# Refining a nanobody against an ArsR-type protein

The surface this nanobody covers combines helices, short strands and connecting loops, with nonpolar side chains lying among charged ones. It belongs to an HTH arsR-type domain-containing protein from Pseudomonadota.

Target sequence: MRSSNETSRDQPEEAAAPSDLLHDLRPHAALAVRLLKAMAHEERLLILCRLLAGECSAGELARDSALSQSAFSQHLTVLRGEGLVTSRKEAQTVFYSLARPDVADILYVLKRSCGA

Starting nanobody: EVQLVESGGGLVQPGGSLRLSCAASGFTIDSNDYIGWVRRAPGKGEELVARILPMFGITYYADSVKGRFTISADISKNTAYLQMNSLRVEDTAVYYCARTRLGDPPNPANAIWGQGTLVTVSS

Structure prediction before any mutation:
């Protein structure tokens, strides 16, 4: 009874076997890595954290950064292109906001884990 | 049923204090929830008074209340609080608790609203 019967008897809830878990995660792994890579930069994390407080113009975001305007603009392009932020235009000003609920969830885990 | 249950209003003299409570029911406050108060005085439009992102402790205050009002949250009680000190006659209004989701368009129809709490500041 080392087979599936003992596994069922020793686990009163129907927990997935380890190989089944990995099979379920493979189709999502590429998407998860892409999200993590989009967040994996100090300046992009700081932009995302600022947007937790609400939408913010490109000028306001840039003012808080030590980067050149072109380097800063490239980070916004990455965040927008990966769908982590969205923008709207009002007159001649572009405003940015967080586009995905899971970004706030990840930032919260990072705050808790890293003391931020 | 998803709702916000408000309490703590009343009649107070100028210079007095009140504490409003807003208890979330039917959902648990998470990292995407803003909780805030909007007030409406007679003959005036709506004013966002204060707002908190409870899981982060990030707050906003209208200039009219900075230094006098404090918004806070107790996540274990699923409740936000507005401590109103040094109250003035012009603070007289109906105060509505509101929950909005991070990423939703700024639109009153996207918020969950409490029933409203009357605050009267009068001699």
């Amino acid at each position: 009874m080392r087979s599936s019967n003992e596994t069922s008897r020793d686990q009163p809830e129907e927990a997935a076997a380890p190989s089944d878990l990995l099979h379920d995660l493979r189709p999502h792994a590429a998407l998860a890595v892409r999200l993590l890579k989009a967040m994996a930069h100090e300046e992009r994390l700081l932009i995302l954290c600022r947007l937790l407080a609400g939408e913010c113009s490109a000028g306001e975001l840039a003012r808080d950064s030590a980067l050149s305007q072109s380097a800063f603009s490239q980070h916004l392009t990455v965040l927008r292109g990966e769908g982590l932020v969205t923008s709207r235009k009002e007159a001649q000003t572009v405003f940015y906001s967080l586009a995905r609920p899971d970004v706030a969830d990840i930032l919260y885990v990072l705050k808790r884990s890293c003391g931020a | 049923e998803v709702q916000l249950v408000e309490s703590g209003g009343g009649l107070v003299q100028p210079g007095g204090s009140l504490r409003l409570s807003c208890a979330a029911s039917g959902f648990t406050i998470d990292s995407n929830d803003y909780i805030g108060w909007v007030r409406r005085a007679p003959g005036k439009g709506e004013e966002l008074v204060a707002r908190i992102l409870p899981m982060f402790g990030i707050t906003y205050y209208a200039d009219s209340v900075k230094g006098r009002f404090t918004i806070s949250a107790d996540i274990s009680k699923n409740t936000a609080y507005l401590q109103m000190n040094s109250l003035r006659v012009e603070d007289t209004a109906v105060y509505y608790c509101a929950r909005t989701r991070l990423g939703d368009p700024p639109n009153p129809a996207n918020a969950i609203w409490g029933q409203g709490t009357l605050v009267t500041v009068s001699s």

All structures here are computed, and every verdict on binding is a prediction from a modeled interface, not a measurement. Residues are numbered sequentially along each chain, without an antibody numbering scheme. Mutations are always in the nanobody, and each variant is built from and compared with the working design, the best so far.

## 1. Ser31Phe/Phe56Trp/Ile58Leu

In CDR1, Ser31 hydrogen-bonds to target Asp105 and touches Tyr108. In CDR2, Phe56 rests against target Leu52, Leu107 and Tyr108, and Ile58 against Leu52 and Ala53.

The predicted effect is strongly negative, and no reliable pose emerges. Two bulkier side chains may crowd target Tyr108, while a hydrogen-bonding hydroxyl is lost.

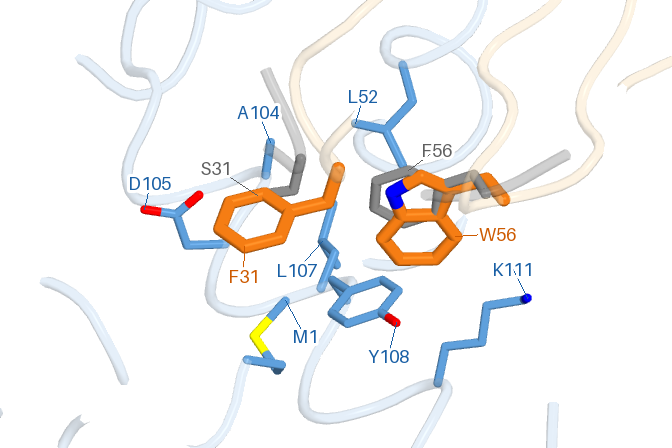
Phe56Trp and Ser31Phe near target Asp105 and Tyr108, with old side chains gray, new ones orange and target residues blue. The close-ups each come from a single predicted structure, whose polar contacts are dashed; the text follows the consensus of the predictions, so the two can differ.

## 2. Asn32Tyr/Phe56Tyr

Asn32 in CDR1 hydrogen-bonds to target Asp105 and the backbone of Pro101, while Phe56 makes only packing contacts.

This variant scores above the start and becomes the working design. Both tyrosines hydrogen-bond to target Asp105, with Tyr32 lying against Pro101 and Tyr56 against Tyr108. The pose shifts: binder Tyr34 settles onto target Leu52, Ala53 and Gly54, while binder Leu53, Met55 and Leu102 lose some packing. Tyrosine probably suits this helix by offering both a ring for packing and a donor for the carboxylate.

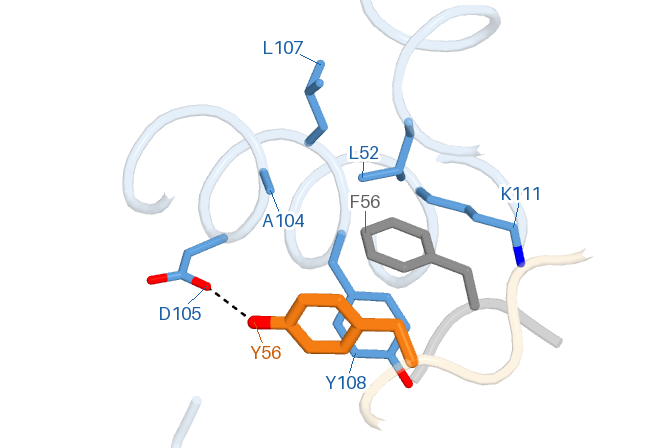
Phe56Tyr beside target Leu52, Asp105 and Tyr108.

## 3. Arg51His/Tyr56Leu

Arg51 in CDR2 leans on target Gly54, and Tyr56 engages Asp105 and Tyr108.

The pair scores far below the working design, with no dependable placement. Leucine lacks tyrosine's ring and hydroxyl, and histidine lacks arginine's reach, so either could be responsible.

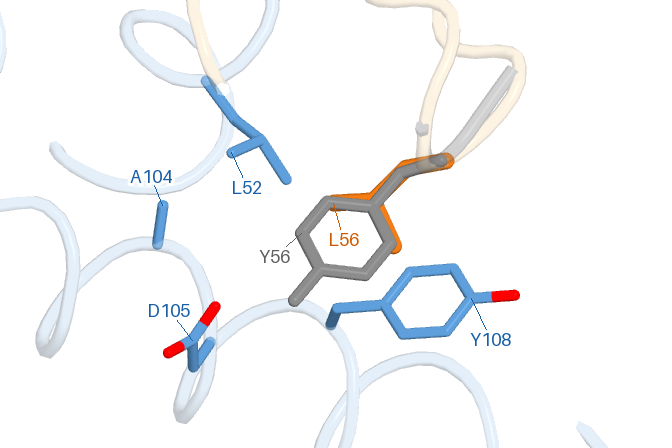
Tyr56Leu overlaid on the earlier pose, near target Asp105 and Tyr108.

## 4. Tyr32Lys/Leu53Glu

Tyr32 spans target Pro101 and Asp105, whereas Leu53 in CDR2 only grazes target Leu52.

The predicted effect is sharply negative, and the binding mode is uncertain. Lysine could pair with aspartate but may be a poor substitute for a ring, and glutamate brings charge toward a nonpolar spot.

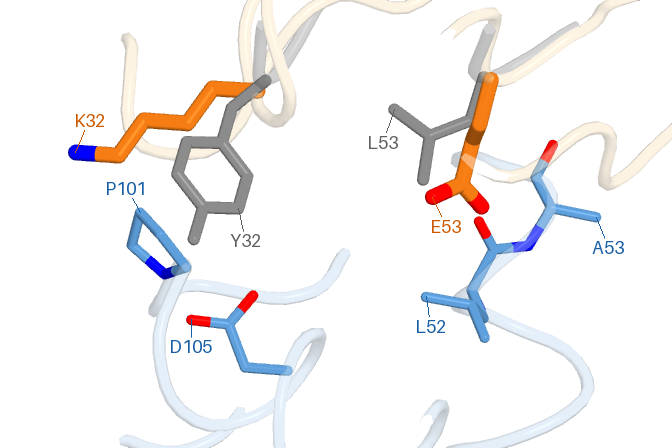
Tyr32Lys and Leu53Glu on the earlier pose, with target Leu52, Pro101 and Asp105.

## 5. Leu102Ile/Pro105Asp

In CDR3, Leu102 sits against target Leu98, Pro101 and Ala104. Pro105 has no lasting target contact.

The predicted effect is positive, and both mutations are carried forward. Ile102 keeps target Leu98 and Pro101 and trades Ala104 for Arg100, while the binder's new Asp105 finds no steady partner. Isoleucine's branching may fit this patch better, though neither change is tested alone.

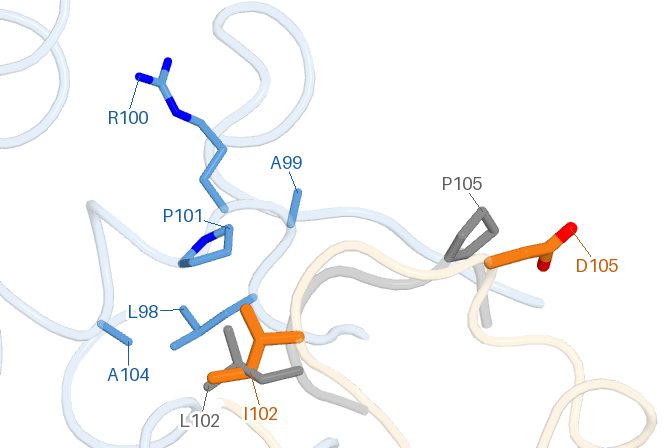
Leu102Ile and Pro105Asp, with target Leu98, Arg100 and Pro101.

## 6. Tyr34Phe/Thr59Tyr/Pro106Tyr

Tyr34 in CDR1 hydrogen-bonds to the target backbone at Leu51 and Leu52. Thr59 in CDR2 brushes target Ala53, and Pro106 in CDR3 rests on target Thr86 and Arg88.

This combination falls far below the working design and cannot be placed with confidence. Losing the Tyr34 hydroxyl is a plausible cause, as is the bulk of two new rings.

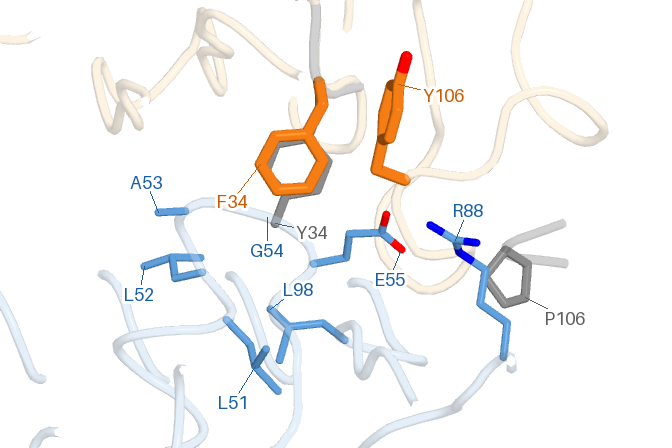
Tyr34Phe and Pro106Tyr on the earlier pose, near target Leu51, Leu52 and Arg88.

## 7. Tyr32Asn/Ile58Val/Ile102Leu

Two mutations restore starting residues: Tyr32 currently contacts target Pro101 and Asp105, and Ile102 contacts Leu98, Arg100 and Pro101. The third shortens Ile58, which covers target Leu52 and Ala53.

A large negative effect is predicted, with no convincing pose. Disturbing three packing sites together may be more than this interface tolerates.

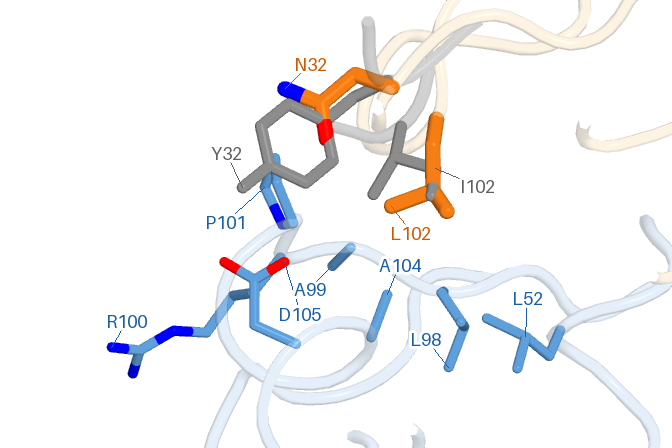
Ile102Leu and Tyr32Asn around target Leu98, Pro101 and Asp105.

## 8. Thr100Tyr/Pro108Asp

In CDR3, Thr100 has no regular target partner, and Pro108 lies against target Arg88.

The variant scores far below the working design, leaving its position unresolved. Aspartate might attract Arg88, but removing a rigid proline and adding a large ring could reshape the loop.

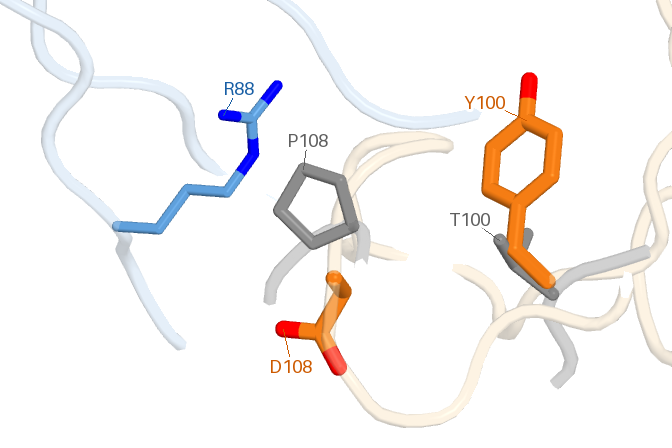
Pro108Asp and Thr100Tyr on the earlier pose, with target Arg88.

## 9. Gly103Asp/Pro108Tyr

Gly103 in CDR3 skims target Leu98 and Ala99, and Pro108 meets Arg88.

The predicted effect is strongly negative. With no trustworthy pose, the cause is a guess: the loop may need glycine's small size, proline's stiffness or both.

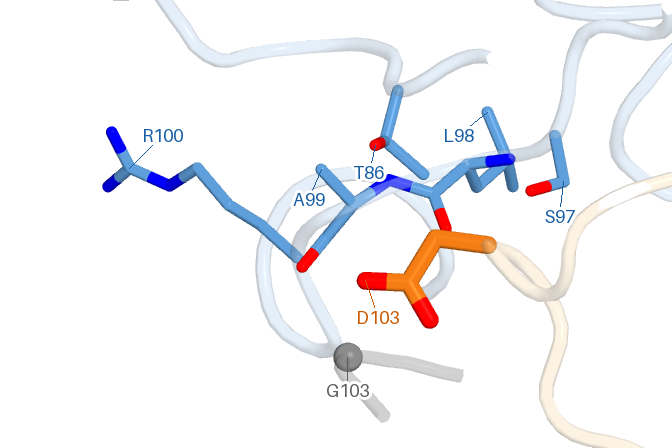
Gly103Asp on the earlier pose, beside target Leu98 and Ala99.

## 10. Tyr56Phe/Pro106Gly/Pro108Leu

Tyr56 donates a hydrogen bond to target Asp105. Both prolines touch target Arg88, and Pro106 also reaches Thr86.

The result scores below the working design. Phe56 contacts target Ala104 and Tyr108 without the hydrogen bond, while Gly106 and Leu108 make only glancing contacts around target Glu55. Losses in both loops probably contribute.

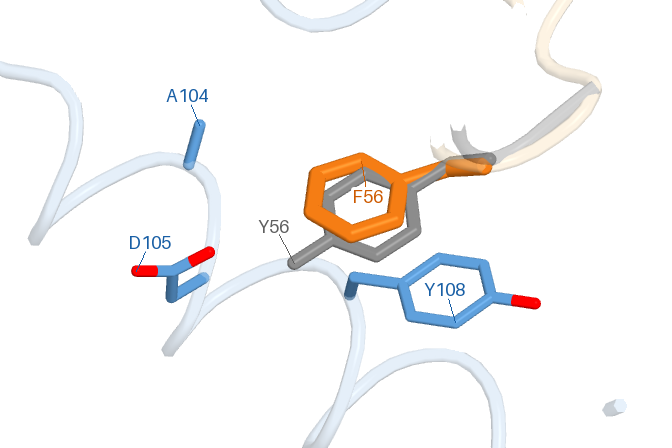
Tyr56Phe near target Ala104, Asp105 and Tyr108.

## 11. Tyr32Met/Tyr34Leu/Gly103Val

Tyr32 hydrogen-bonds to target Asp105, and Tyr34 to the backbone of Leu51 and Leu52. Gly103 lightly touches target Leu98 and Ala99.

The predicted effect is heavily negative, and no credible pose results. Nonpolar replacements cannot make either tyrosine's hydrogen bonds, and valine may crowd CDR3.

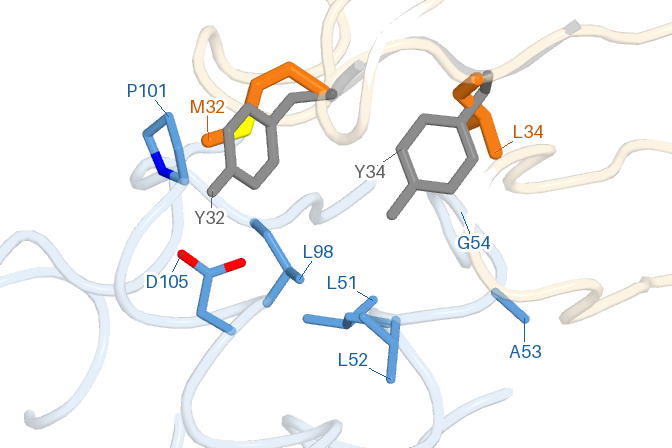
Tyr34Leu and Tyr32Met on the earlier pose, with target Leu51, Leu52 and Asp105.

## 12. Arg51Lys/Pro108Ala

Arg51 sits against target Gly54, and Pro108 against target Arg88.

These substitutions score below the working design. Lys51 only grazes target Ala53, Gly54 and Glu55, and Ala108 has no steady contact. Binder Asn107 picks up target Arg88 and a hydrogen bond to the Ser87 backbone, apparently too little to compensate.

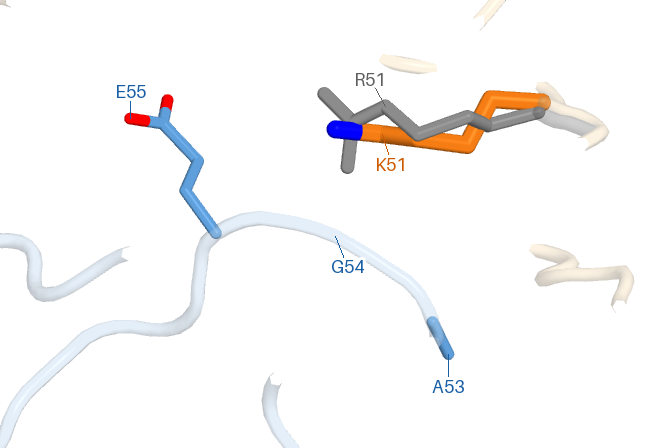
Arg51Lys beside target Ala53, Gly54 and Glu55.

## 13. Tyr32Thr/Tyr56Met

Both tyrosines hydrogen-bond to target Asp105, with their rings against Pro101 and Tyr108 respectively.

Replacing them has a large negative predicted effect, and the placement becomes unreliable. Threonine is probably too short to stand in for tyrosine, and methionine has no side-chain donor.

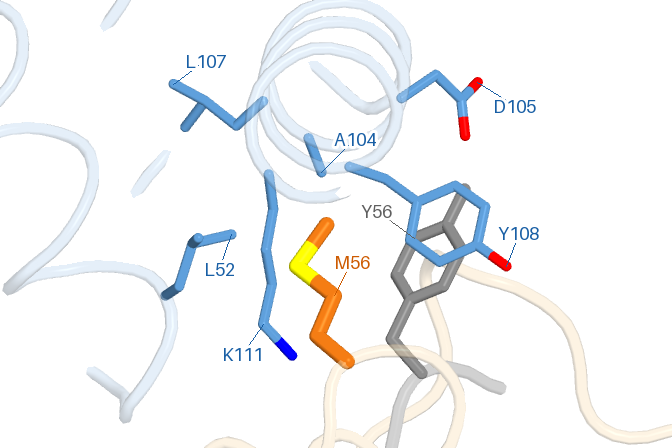
Tyr56Met among target Leu52, Asp105 and Tyr108.

## 14. Met55Arg/Ile58Leu

Met55 in CDR2 just reaches target Asp105, while Ile58 covers Leu52 and Ala53.

The predicted effect is negative. Arg55 forms a salt bridge with target Asp105, but Leu58 loses Ala53. Binder Tyr56 moves its packing from target Asp105 to Leu52 and Ala104 and hydrogen-bonds to the Asp105 backbone. The charge pair seems not to repay these changes.

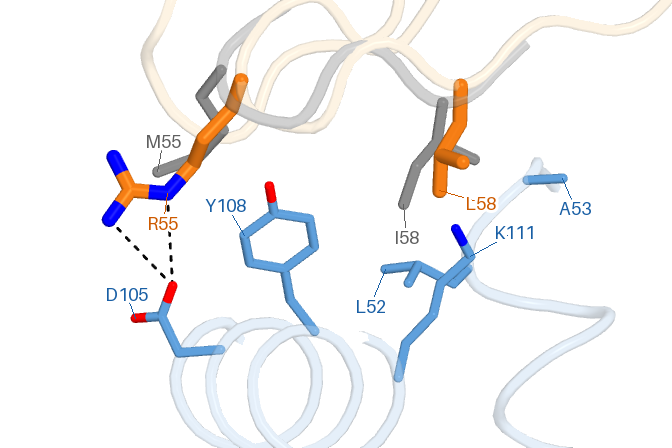
Ile58Leu and Met55Arg with target Leu52, Ala53 and Asp105.

## 15. Leu53Asn/Tyr56Arg

Leu53 brushes target Leu52, and Tyr56 contacts Asp105 and Tyr108.

This variant lands far below the working design, without a well-defined pose. Arginine complements aspartate's charge, but may not reproduce the ring's packing.

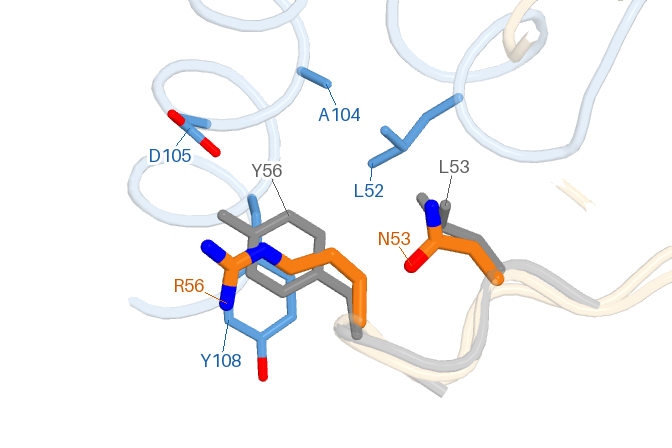
Tyr56Arg and Leu53Asn on the earlier pose, near target Leu52, Asp105 and Tyr108.

## 16. Met55Asp/Ile58Val

Met55 lies at the edge of target Asp105, and Ile58 rests on Leu52 and Ala53.

The predicted effect is strongly negative. Val58 keeps both partners, while Asp55 has no steady one. Binder Tyr56, Ile102 and Pro108 lose their packing against target Asp105, Arg100 and Arg88 respectively. Repulsion between the aspartates could loosen the interface, though valine may share the blame.

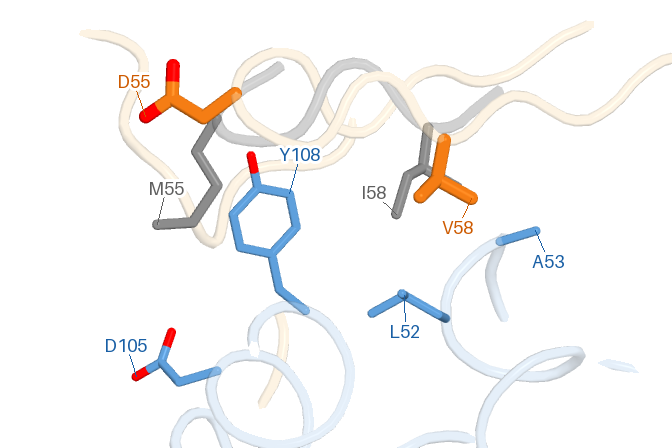
Ile58Val and Met55Asp near target Leu52, Ala53 and Asp105.

## 17. Tyr56Phe/Ile102Leu

Both positions return to their starting residues. Tyr56 currently hydrogen-bonds to target Asp105, and Ile102 touches Leu98, Arg100 and Pro101.

The double reversion scores below the working design. Phe56 contacts target Leu52, Ala104 and Tyr108, and Leu102 swaps target Arg100 for Ala104. Ample packing remains, suggesting that the hydrogen bond, isoleucine's fit or both matter.

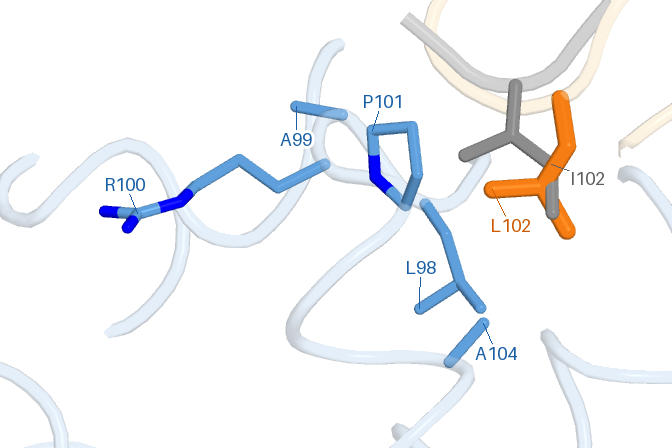
Ile102Leu among target Leu98, Arg100, Pro101 and Ala104.

## 18. Asp30Gly/Met55Lys/Gly57Asp

Neither Asp30 in CDR1 nor Gly57 in CDR2 consistently touches the target, and Met55 only grazes target Asp105.

The predicted effect is positive, making this the working design. Gly30 and Asp57 have no steady partners and Lys55 still only grazes Asp105, so their contacts do not explain the gain. A more favorable charge distribution near that aspartate is one possibility.

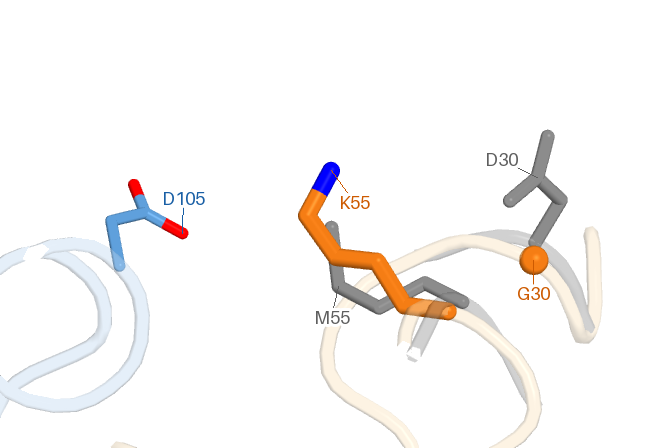
Met55Lys and Asp30Gly, with target Asp105.

## What this target wants from a binder

Variant 18 is the best overall, carrying Asp30Gly/Asn32Tyr/Met55Lys/Phe56Tyr/Gly57Asp/Leu102Ile/Pro105Asp. It scores far above the start, and its interface is predicted with moderate confidence.

Final nanobody: EVQLVESGGGLVQPGGSLRLSCAASGFTIGSYDYIGWVRRAPGKGEELVARILPKYDITYYADSVKGRFTISADISKNTAYLQMNSLRVEDTAVYYCARTRIGDDPNPANAIWGQGTLVTVSS

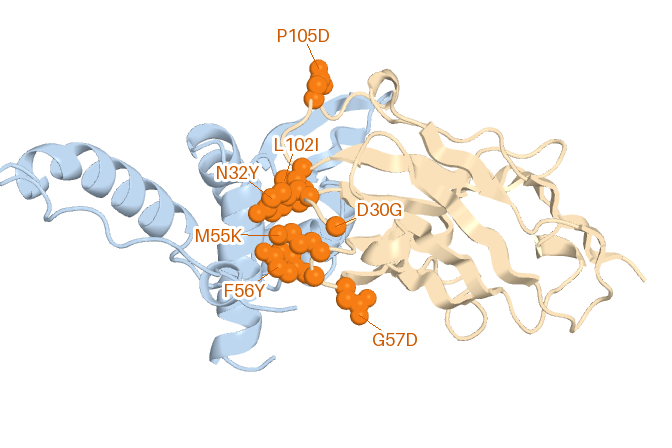
The final complex, with the target pale blue, the binder pale orange and side chains that differ from the start as orange spheres.

The predictions favor side chains that pack and hydrogen-bond at once. Binder Tyr32 and Tyr56 share target Asp105 while covering Pro101 and Tyr108. Binder Tyr34 and the long Arg51 reach the target backbone from Leu51 to Ala53.

Around them, the models favor compact nonpolar residues: binder Ile58 on target Leu52 and Ala53, binder Ile102 on target Leu98, Arg100 and Pro101, and binder Pro106 and Pro108 against target Arg88.

Because every variant combines mutations, the cautions are inferences. The predictions argue against replacing the interface tyrosines or those two prolines, enlarging binder Gly103, or putting an acid at binder position 55. They also suggest that a new salt bridge is no guarantee of improvement when existing packing is lost.